# Editing a nanobody against a YdhG-like protein

A glutamate sits on a helix near the end of our target, a YdhG-like domain-containing protein. Its negatively charged side chain is a natural hydrogen-bond acceptor, and the starting nanobody rests a loop against it.

The target sequence: MHVFEEYISKIGNPELKQRTQDILQWVEDTFPQLEPRIAWNQPMFTDHGTFIIGFSVAKHHISVAPEAKGINQFSADIVQAGYDHGKNLFRMKESLPVDYPLLKKIIEFNIEDKADCSTFWRK

The starting nanobody: QVQLVESGGGMVQPGGSLRLSCAASGFPFRYYHMSWVRRAPGKGPEWVSVITAFSGRTSYADSVEGRFTISRDNAKNTLYLQMNSLKPEDTALYYCARGPGRPRLERLYWGQGTQVTVSS

Co-folded model of the target and the binder:
Amino acid sequence: MHVFEEYISKIGNPELKQRTQDILQWVEDTFPQLEPRIAWNQPMFTDHGTFIIGFSVAKHHISVAPEAKGINQFSADIVQAGYDHGKNLFRMKESLPVDYPLLKKIIEFNIEDKADCSTFWRK
Amino acid sequence: QVQLVESGGGMVQPGGSLRLSCAASGFPFRYYHMSWVRRAPGKGPEWVSVITAFSGRTSYADSVEGRFTISRDNAKNTLYLQMNSLKPEDTALYYCARGPGRPRLERLYWGQGTQVTVSS
Repeated sequence: MHVFEEYISKIGNPELKQRTQDILQWVEDTFPQLEPRIAWNQPMFTDHGTFIIGFSVAKHHISVAPEAKGINQFSADIVQAGYDHGKNLFRMKESLPVDYPLLKKIIEFNIEDKADCSTFWRK
Repeated sequence: QVQLVESGGGMVQPGGSLRLSCAASGFPFRYYHMSWVRRAPGKGPEWVSVITAFSGRTSYADSVEGRFTISRDNAKNTLYLQMNSLKPEDTALYYCARGPGRPRLERLYWGQGTQVTVSS
């Protein structure tokens, strides 16, 4: 958790600050095999050197970056949760709850799908 | 503290079978991909097999596919390798390892190993 402290301290919106702290702690607790790190000034998690999931905080939402394959695999679930998505990320608006079961599915999928991945990103 | 303890090695004739076990402790076993790696006399380490954490998908090195079967019991924190149709070239020190093992062996956490010797 301490690797994210500086990032979290800079979040101005108190509700998103607490929410971000809760999400990042939840990932660490639920997936102890993942390595937490800051890259490109954003919190993320890797497994054996490959990117699994990243987060960024905007003014009114938290963006979740699971790579395009993660978006495509779970696009129906993302929409069902009420979240907007683009090609490479989806947005959890402040007004909507965090869908932890969805985050768990996405992270598990990426861990499994990228078990043999030799590069930081999917090719 | 993370511990991986292999057992079940021994001497066996060509064509024989052995079952290796690996008792894991000190980490949440069910969350980790687990692998077998071997080191033959005078050679560097060779990845043998992996079983993934959540779906239990398996992969094998070409040299052992069809003869070896990796499995896990998450309730017992135990990894297994069933080795059938053993050949002299399977003689090696076999290691249980935490991690996928491909593409990089250096990211693995290794056990102590158990010796398998295939000789007439």

Every structure and outcome here is a computed prediction, plausible but untested by measurement. Residues are numbered sequentially along each chain, without an antibody numbering scheme.

That glutamate is the target's E112, and it meets T52, A53, F54, S55 and R57 of the nanobody's second binding loop, CDR2. CDR1 reaches target residues P32, Q33 and the area around I111, while CDR3 touches the target's H48 and S118. Each design below edits the best sequence so far, called the working design.

1. The nanobody's H33, in CDR1, hydrogen-bonds to the backbone of target I111 and lies against I111, E112 and A115. Its P100, in CDR3, touches target H48. Does H33Y with P100L bring stronger binding than the start? No, predicted binding weakens. The variant has no reliable placement on the target. Either larger side chain might crowd the interface, but their effects cannot be separated.

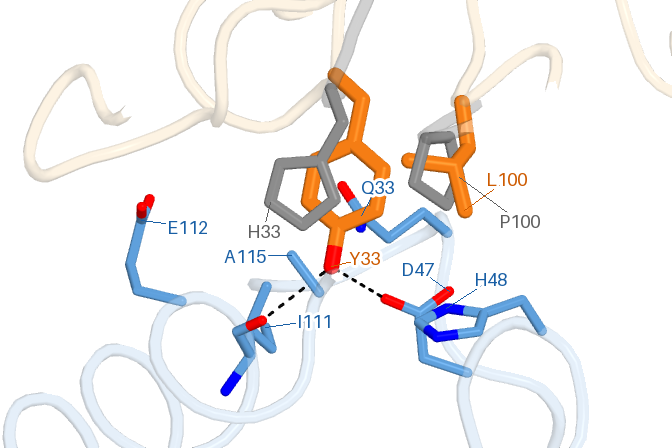
H33Y and P100L near target H48, I111, E112 and A115, with old side chains gray, new ones orange and target residues blue. Each close-up shows one of several predicted models, with close polar atoms joined by dashes; the text follows the consensus of the predictions, so the two can differ.

2. S55Y replaces a CDR2 serine that hydrogen-bonds to target E112 through both backbone and side chain. Should it be avoided? No, it greatly boosts predicted binding and enters the working design. The tyrosine keeps the backbone bond and rests against E112, although the serine's side-chain bond goes, as does nanobody R57's bond to that glutamate's backbone. The surface buried by the ring probably outweighs these losses.

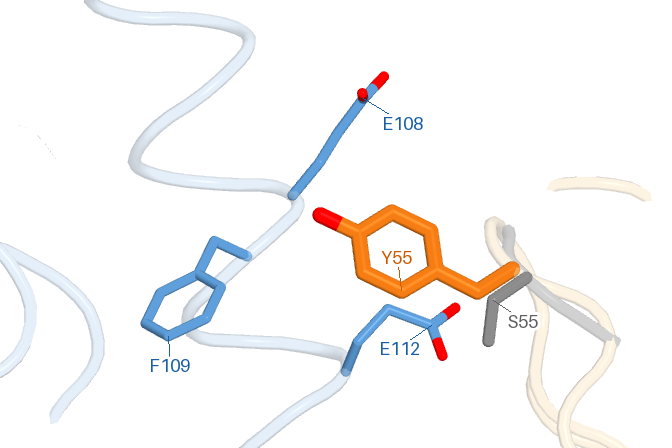
S55Y beside target E108, F109 and E112.

3. The nanobody's F54 nestles among target F31, E108, I111 and E112, and its Y55 leans on E112. True or false: F54L with Y55T strengthens binding. False; computed binding gets much weaker. No dependable bound arrangement emerges, perhaps because removing both rings takes away too much contact surface.

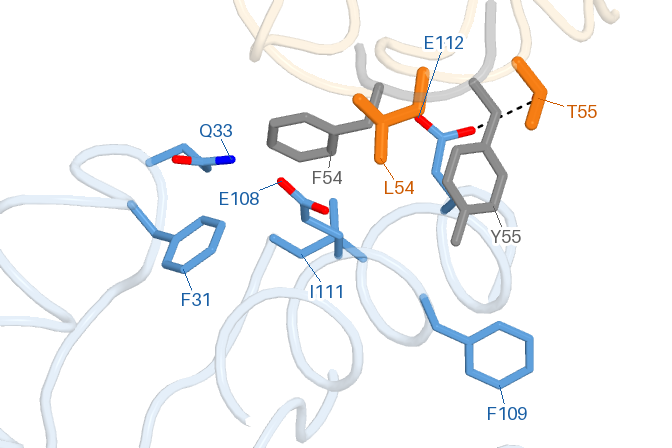
F54L and Y55T with target F31, E108, I111 and E112.

4. Y55R swaps the ring lying on target E112 for a positively charged side chain. If adopted, would it be worth keeping? No, predicted binding declines sharply. Arginine still touches E112 and keeps the backbone bond, but nanobody A53 loses its own bond to that glutamate. Opposite charges are apparently not enough, and a flexible chain may support the loop less well than a ring.

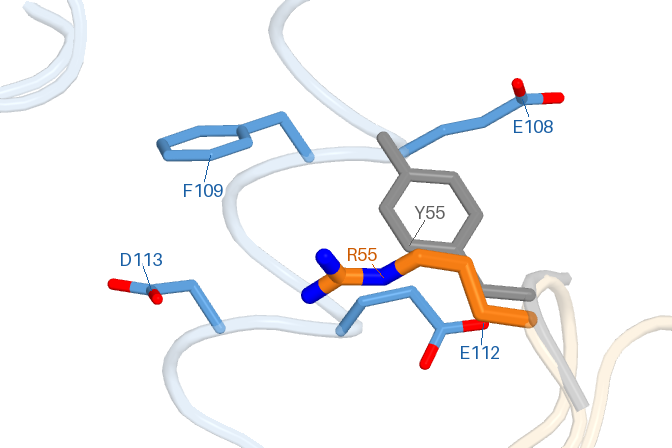
Y55R beside target E108, F109, E112 and D113.

5. In the working design, CDR3's R107 forms a salt bridge with target E35 and touches target H48. Does R107G bring stronger binding? No; modelled binding is about the same, and R107 stays. Glycine makes no lasting contact, while nanobody P103 picks up one with target D116. The salt bridge may be worth little, as is common near solvent, or the new contact may compensate.

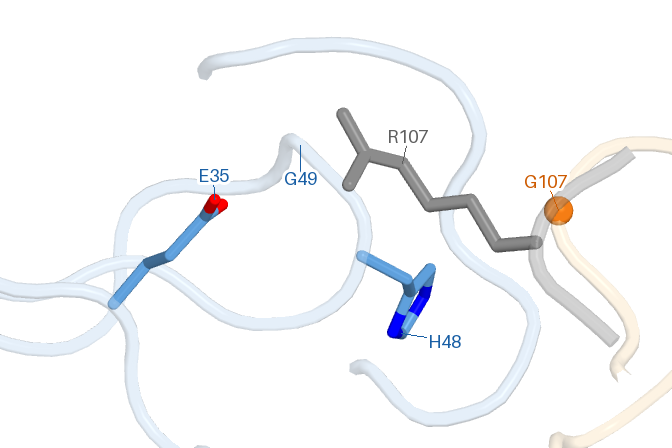
R107G near target E35, H48 and G49.

6. A53Y enlarges a CDR2 residue whose backbone hydrogen-bonds to target E112. Should this edit be avoided? Yes, predicted binding drops steeply. The nanobody can no longer be placed with confidence, suggesting that there is too little room here for a ring.

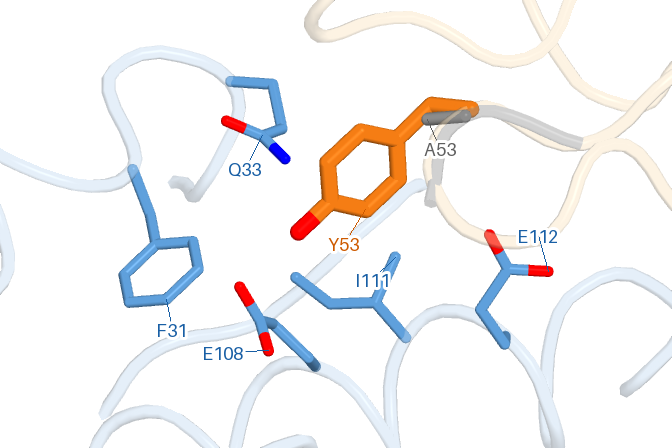
A53Y with target F31, Q33, I111 and E112.

7. F54H puts a smaller, more polar ring where phenylalanine meets target F31, E108, I111 and E112. True or false: this strengthens binding. False; binding is predicted to weaken. Histidine retains those contacts and even adds a hydrogen bond to target Q33, but it probably covers the hydrophobic F31 and I111 less well.

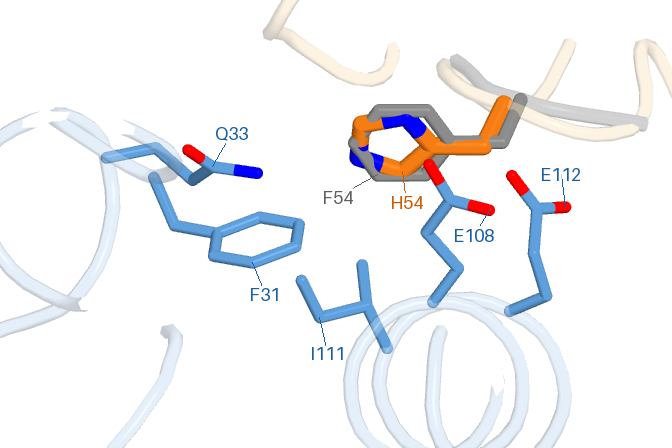
F54H among target F31, Q33, E108, I111 and E112.

8. A53R and F54L change neighbors whose backbones both bond to target E112, and remove the ring beside target F31 and I111. Would the pair be worth keeping? No, computed binding falls a long way. The complex is too uncertain to read contacts from, though added bulk at 53 and the missing ring at 54 are both plausible causes.

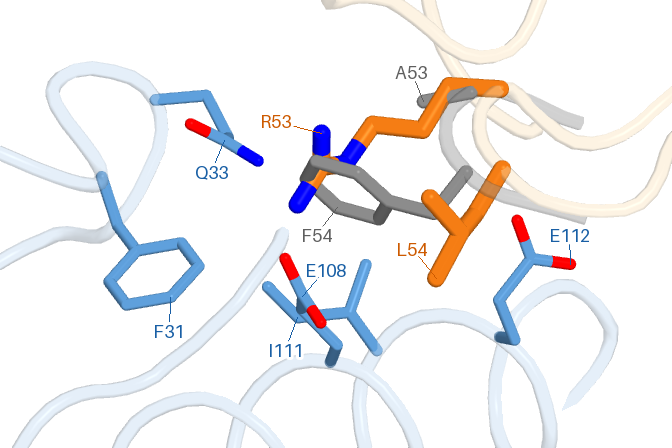
A53R and F54L near target F31, E108, I111 and E112.

9. The nanobody's T52 hydrogen-bonds to target E112. Does T52E improve on the working design? No, predicted binding weakens greatly, with no convincing fit to the target. The edit trades a hydrogen-bond donor for a negative charge, which E112 likely repels.

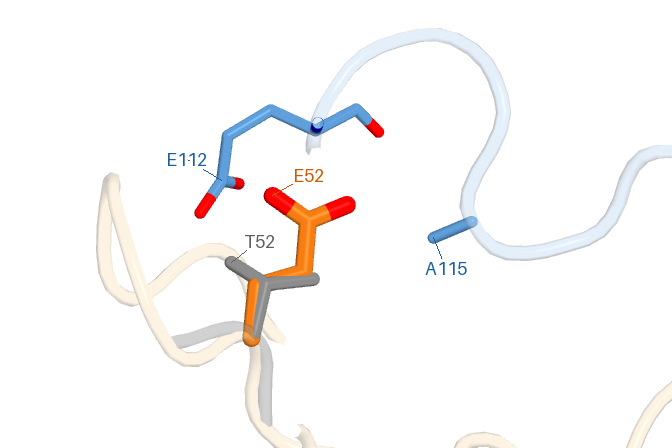
T52E laid onto the earlier design's pose, beside target E112 and A115.

10. F54Y adds a hydroxyl to the ring against target F31 and I111, while P103T replaces a CDR3 proline now touching target C117 and S118. Should these edits be avoided? No, they boost modelled binding, and both join the working design. Y54 keeps the old contacts and hydrogen-bonds to target Q33, while T103 retains only the S118 contact. Nanobody Y31 also settles against Q33, and R107 leaves target H48. Adding a bond without shrinking the ring may help, though neither edit is tested alone.

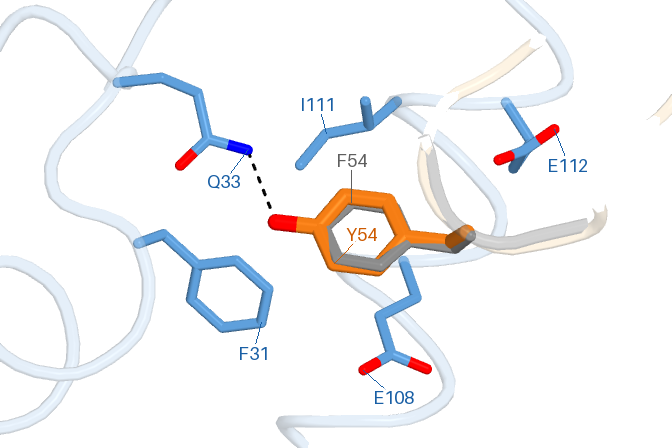
F54Y among target F31, Q33, E108, I111 and E112.

11. CDR1's Y31 lies on target P32 and Q33, with a backbone bond to the latter, and CDR2's Y55 covers target E112. True or false: Y31P with Y55D strengthens binding. False; expected binding is far weaker, and the nanobody's position becomes uncertain. Proline may distort CDR1, aspartate may repel E112, or both.

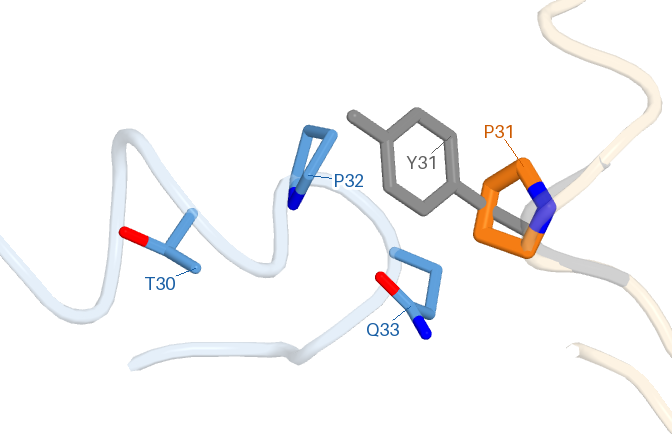
Y31P laid onto the earlier design's pose, near target T30, P32 and Q33.

12. A53H places histidine where alanine meets target E112 through a backbone bond. If adopted, would it earn its place? No, predicted binding declines heavily, and no trustworthy pose is found. As with tyrosine here, a ring seems to be more than the space allows.

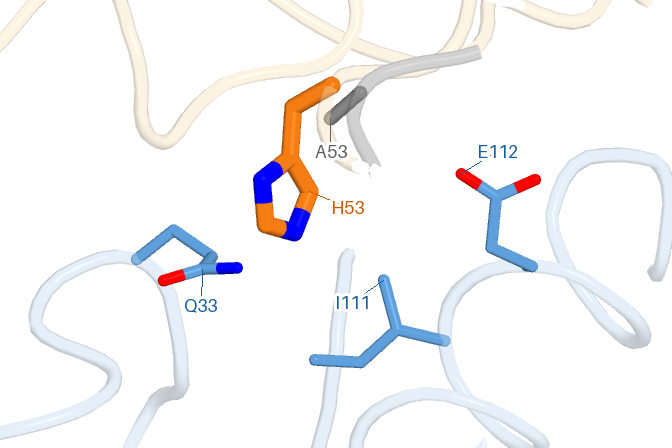
A53H beside target Q33, I111 and E112.

13. A53V changes that same alanine by target E112, and P100A replaces a proline now resting on target H48 and A115. Does the pair bring stronger binding? Yes, stronger binding is predicted, and both edits carry forward. V53 keeps the backbone bond, A100 touches only A115, and nanobody T103 parts from target S118. These contacts don't explain the gain, and neither edit can take sole credit, but a compact valine appears to fit.

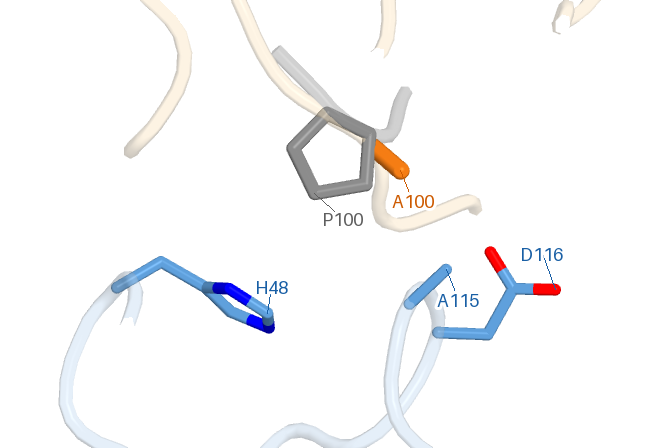
P100A with target H48, A115 and D116.

14. R102P replaces a CDR3 arginine that lies against target D116. Should it be avoided? No, it raises predicted binding and becomes part of the working design. Proline only grazes D116, but the nanobody's neighboring T103 now hydrogen-bonds to that aspartate through both backbone and side chain. Proline's rigidity likely holds the loop in a shape suited to those bonds.

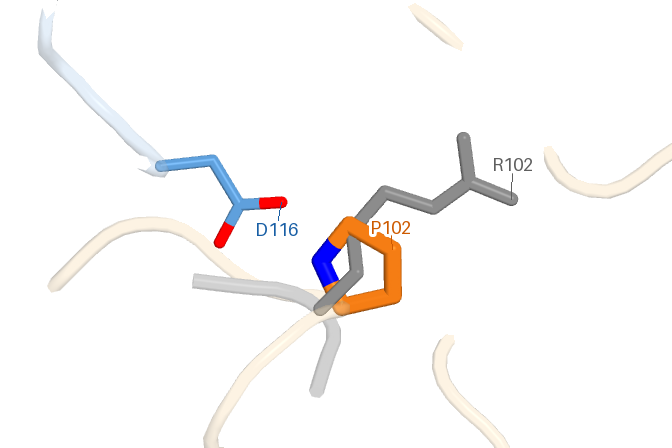
R102P beside target D116.

15. The nanobody's Y54 sits among target F31, E108, I111 and E112 and bonds to target Q33. True or false: Y54R strengthens binding. False; computed binding gets far weaker, with no well-defined complex. Despite the nearby glutamates, a flexible charged chain is probably a poor substitute for a ring on this partly hydrophobic patch.

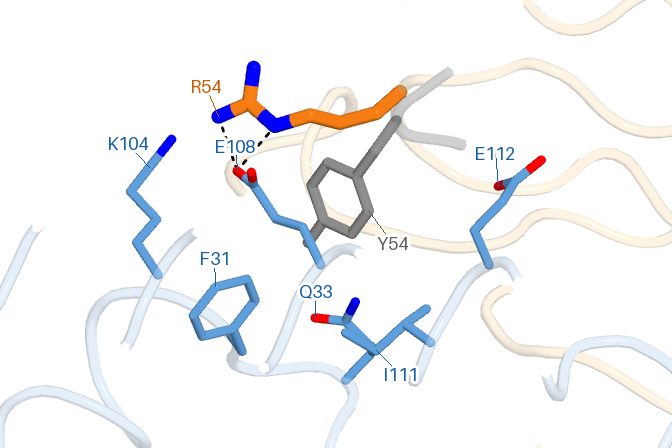
Y54R with target F31, Q33, K104, E108, I111 and E112.

The best design overall is design 14, which carries A53V, F54Y, S55Y, P100A, R102P and P103T. It is predicted to bind far better than the start, and its interface is modelled with confidence.

Its sequence: QVQLVESGGGMVQPGGSLRLSCAASGFPFRYYHMSWVRRAPGKGPEWVSVITVYYGRTSYADSVEGRFTISRDNAKNTLYLQMNSLKPEDTALYYCARGAGPTRLERLYWGQGTQVTVSS

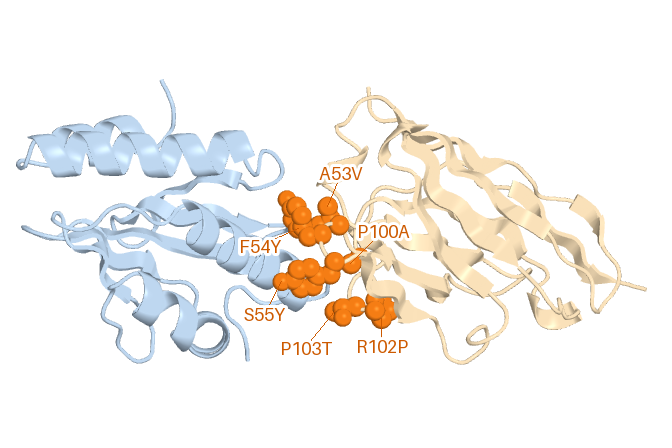
The whole final complex, with the target pale blue, the nanobody pale orange and side chains that differ from the start as orange spheres.

The predictions favor a binder that surrounds target E112 with neutral hydrogen-bond donors: the hydroxyl of T52 and the backbone of binder positions 53 to 55. They favor a compact alanine or valine at 53, a six-membered aromatic ring at 54 against target F31 and I111, and tyrosine at 55. Tyrosine at 54 can also reach target Q33.

Around this core, the favored binder keeps Y31 and Y32 by target Q33 and H33 on target I111. In CDR3 it sets A100 on target A115, and pairs proline at 102 with a threonine at 103 that bonds to target D116. Its R107 appears dispensable. The predictions argue against a negative charge at binder position 52, rings at 53, histidine at 54, and arginine at 54 or 55, however inviting the target's acidic helix makes a positive charge look.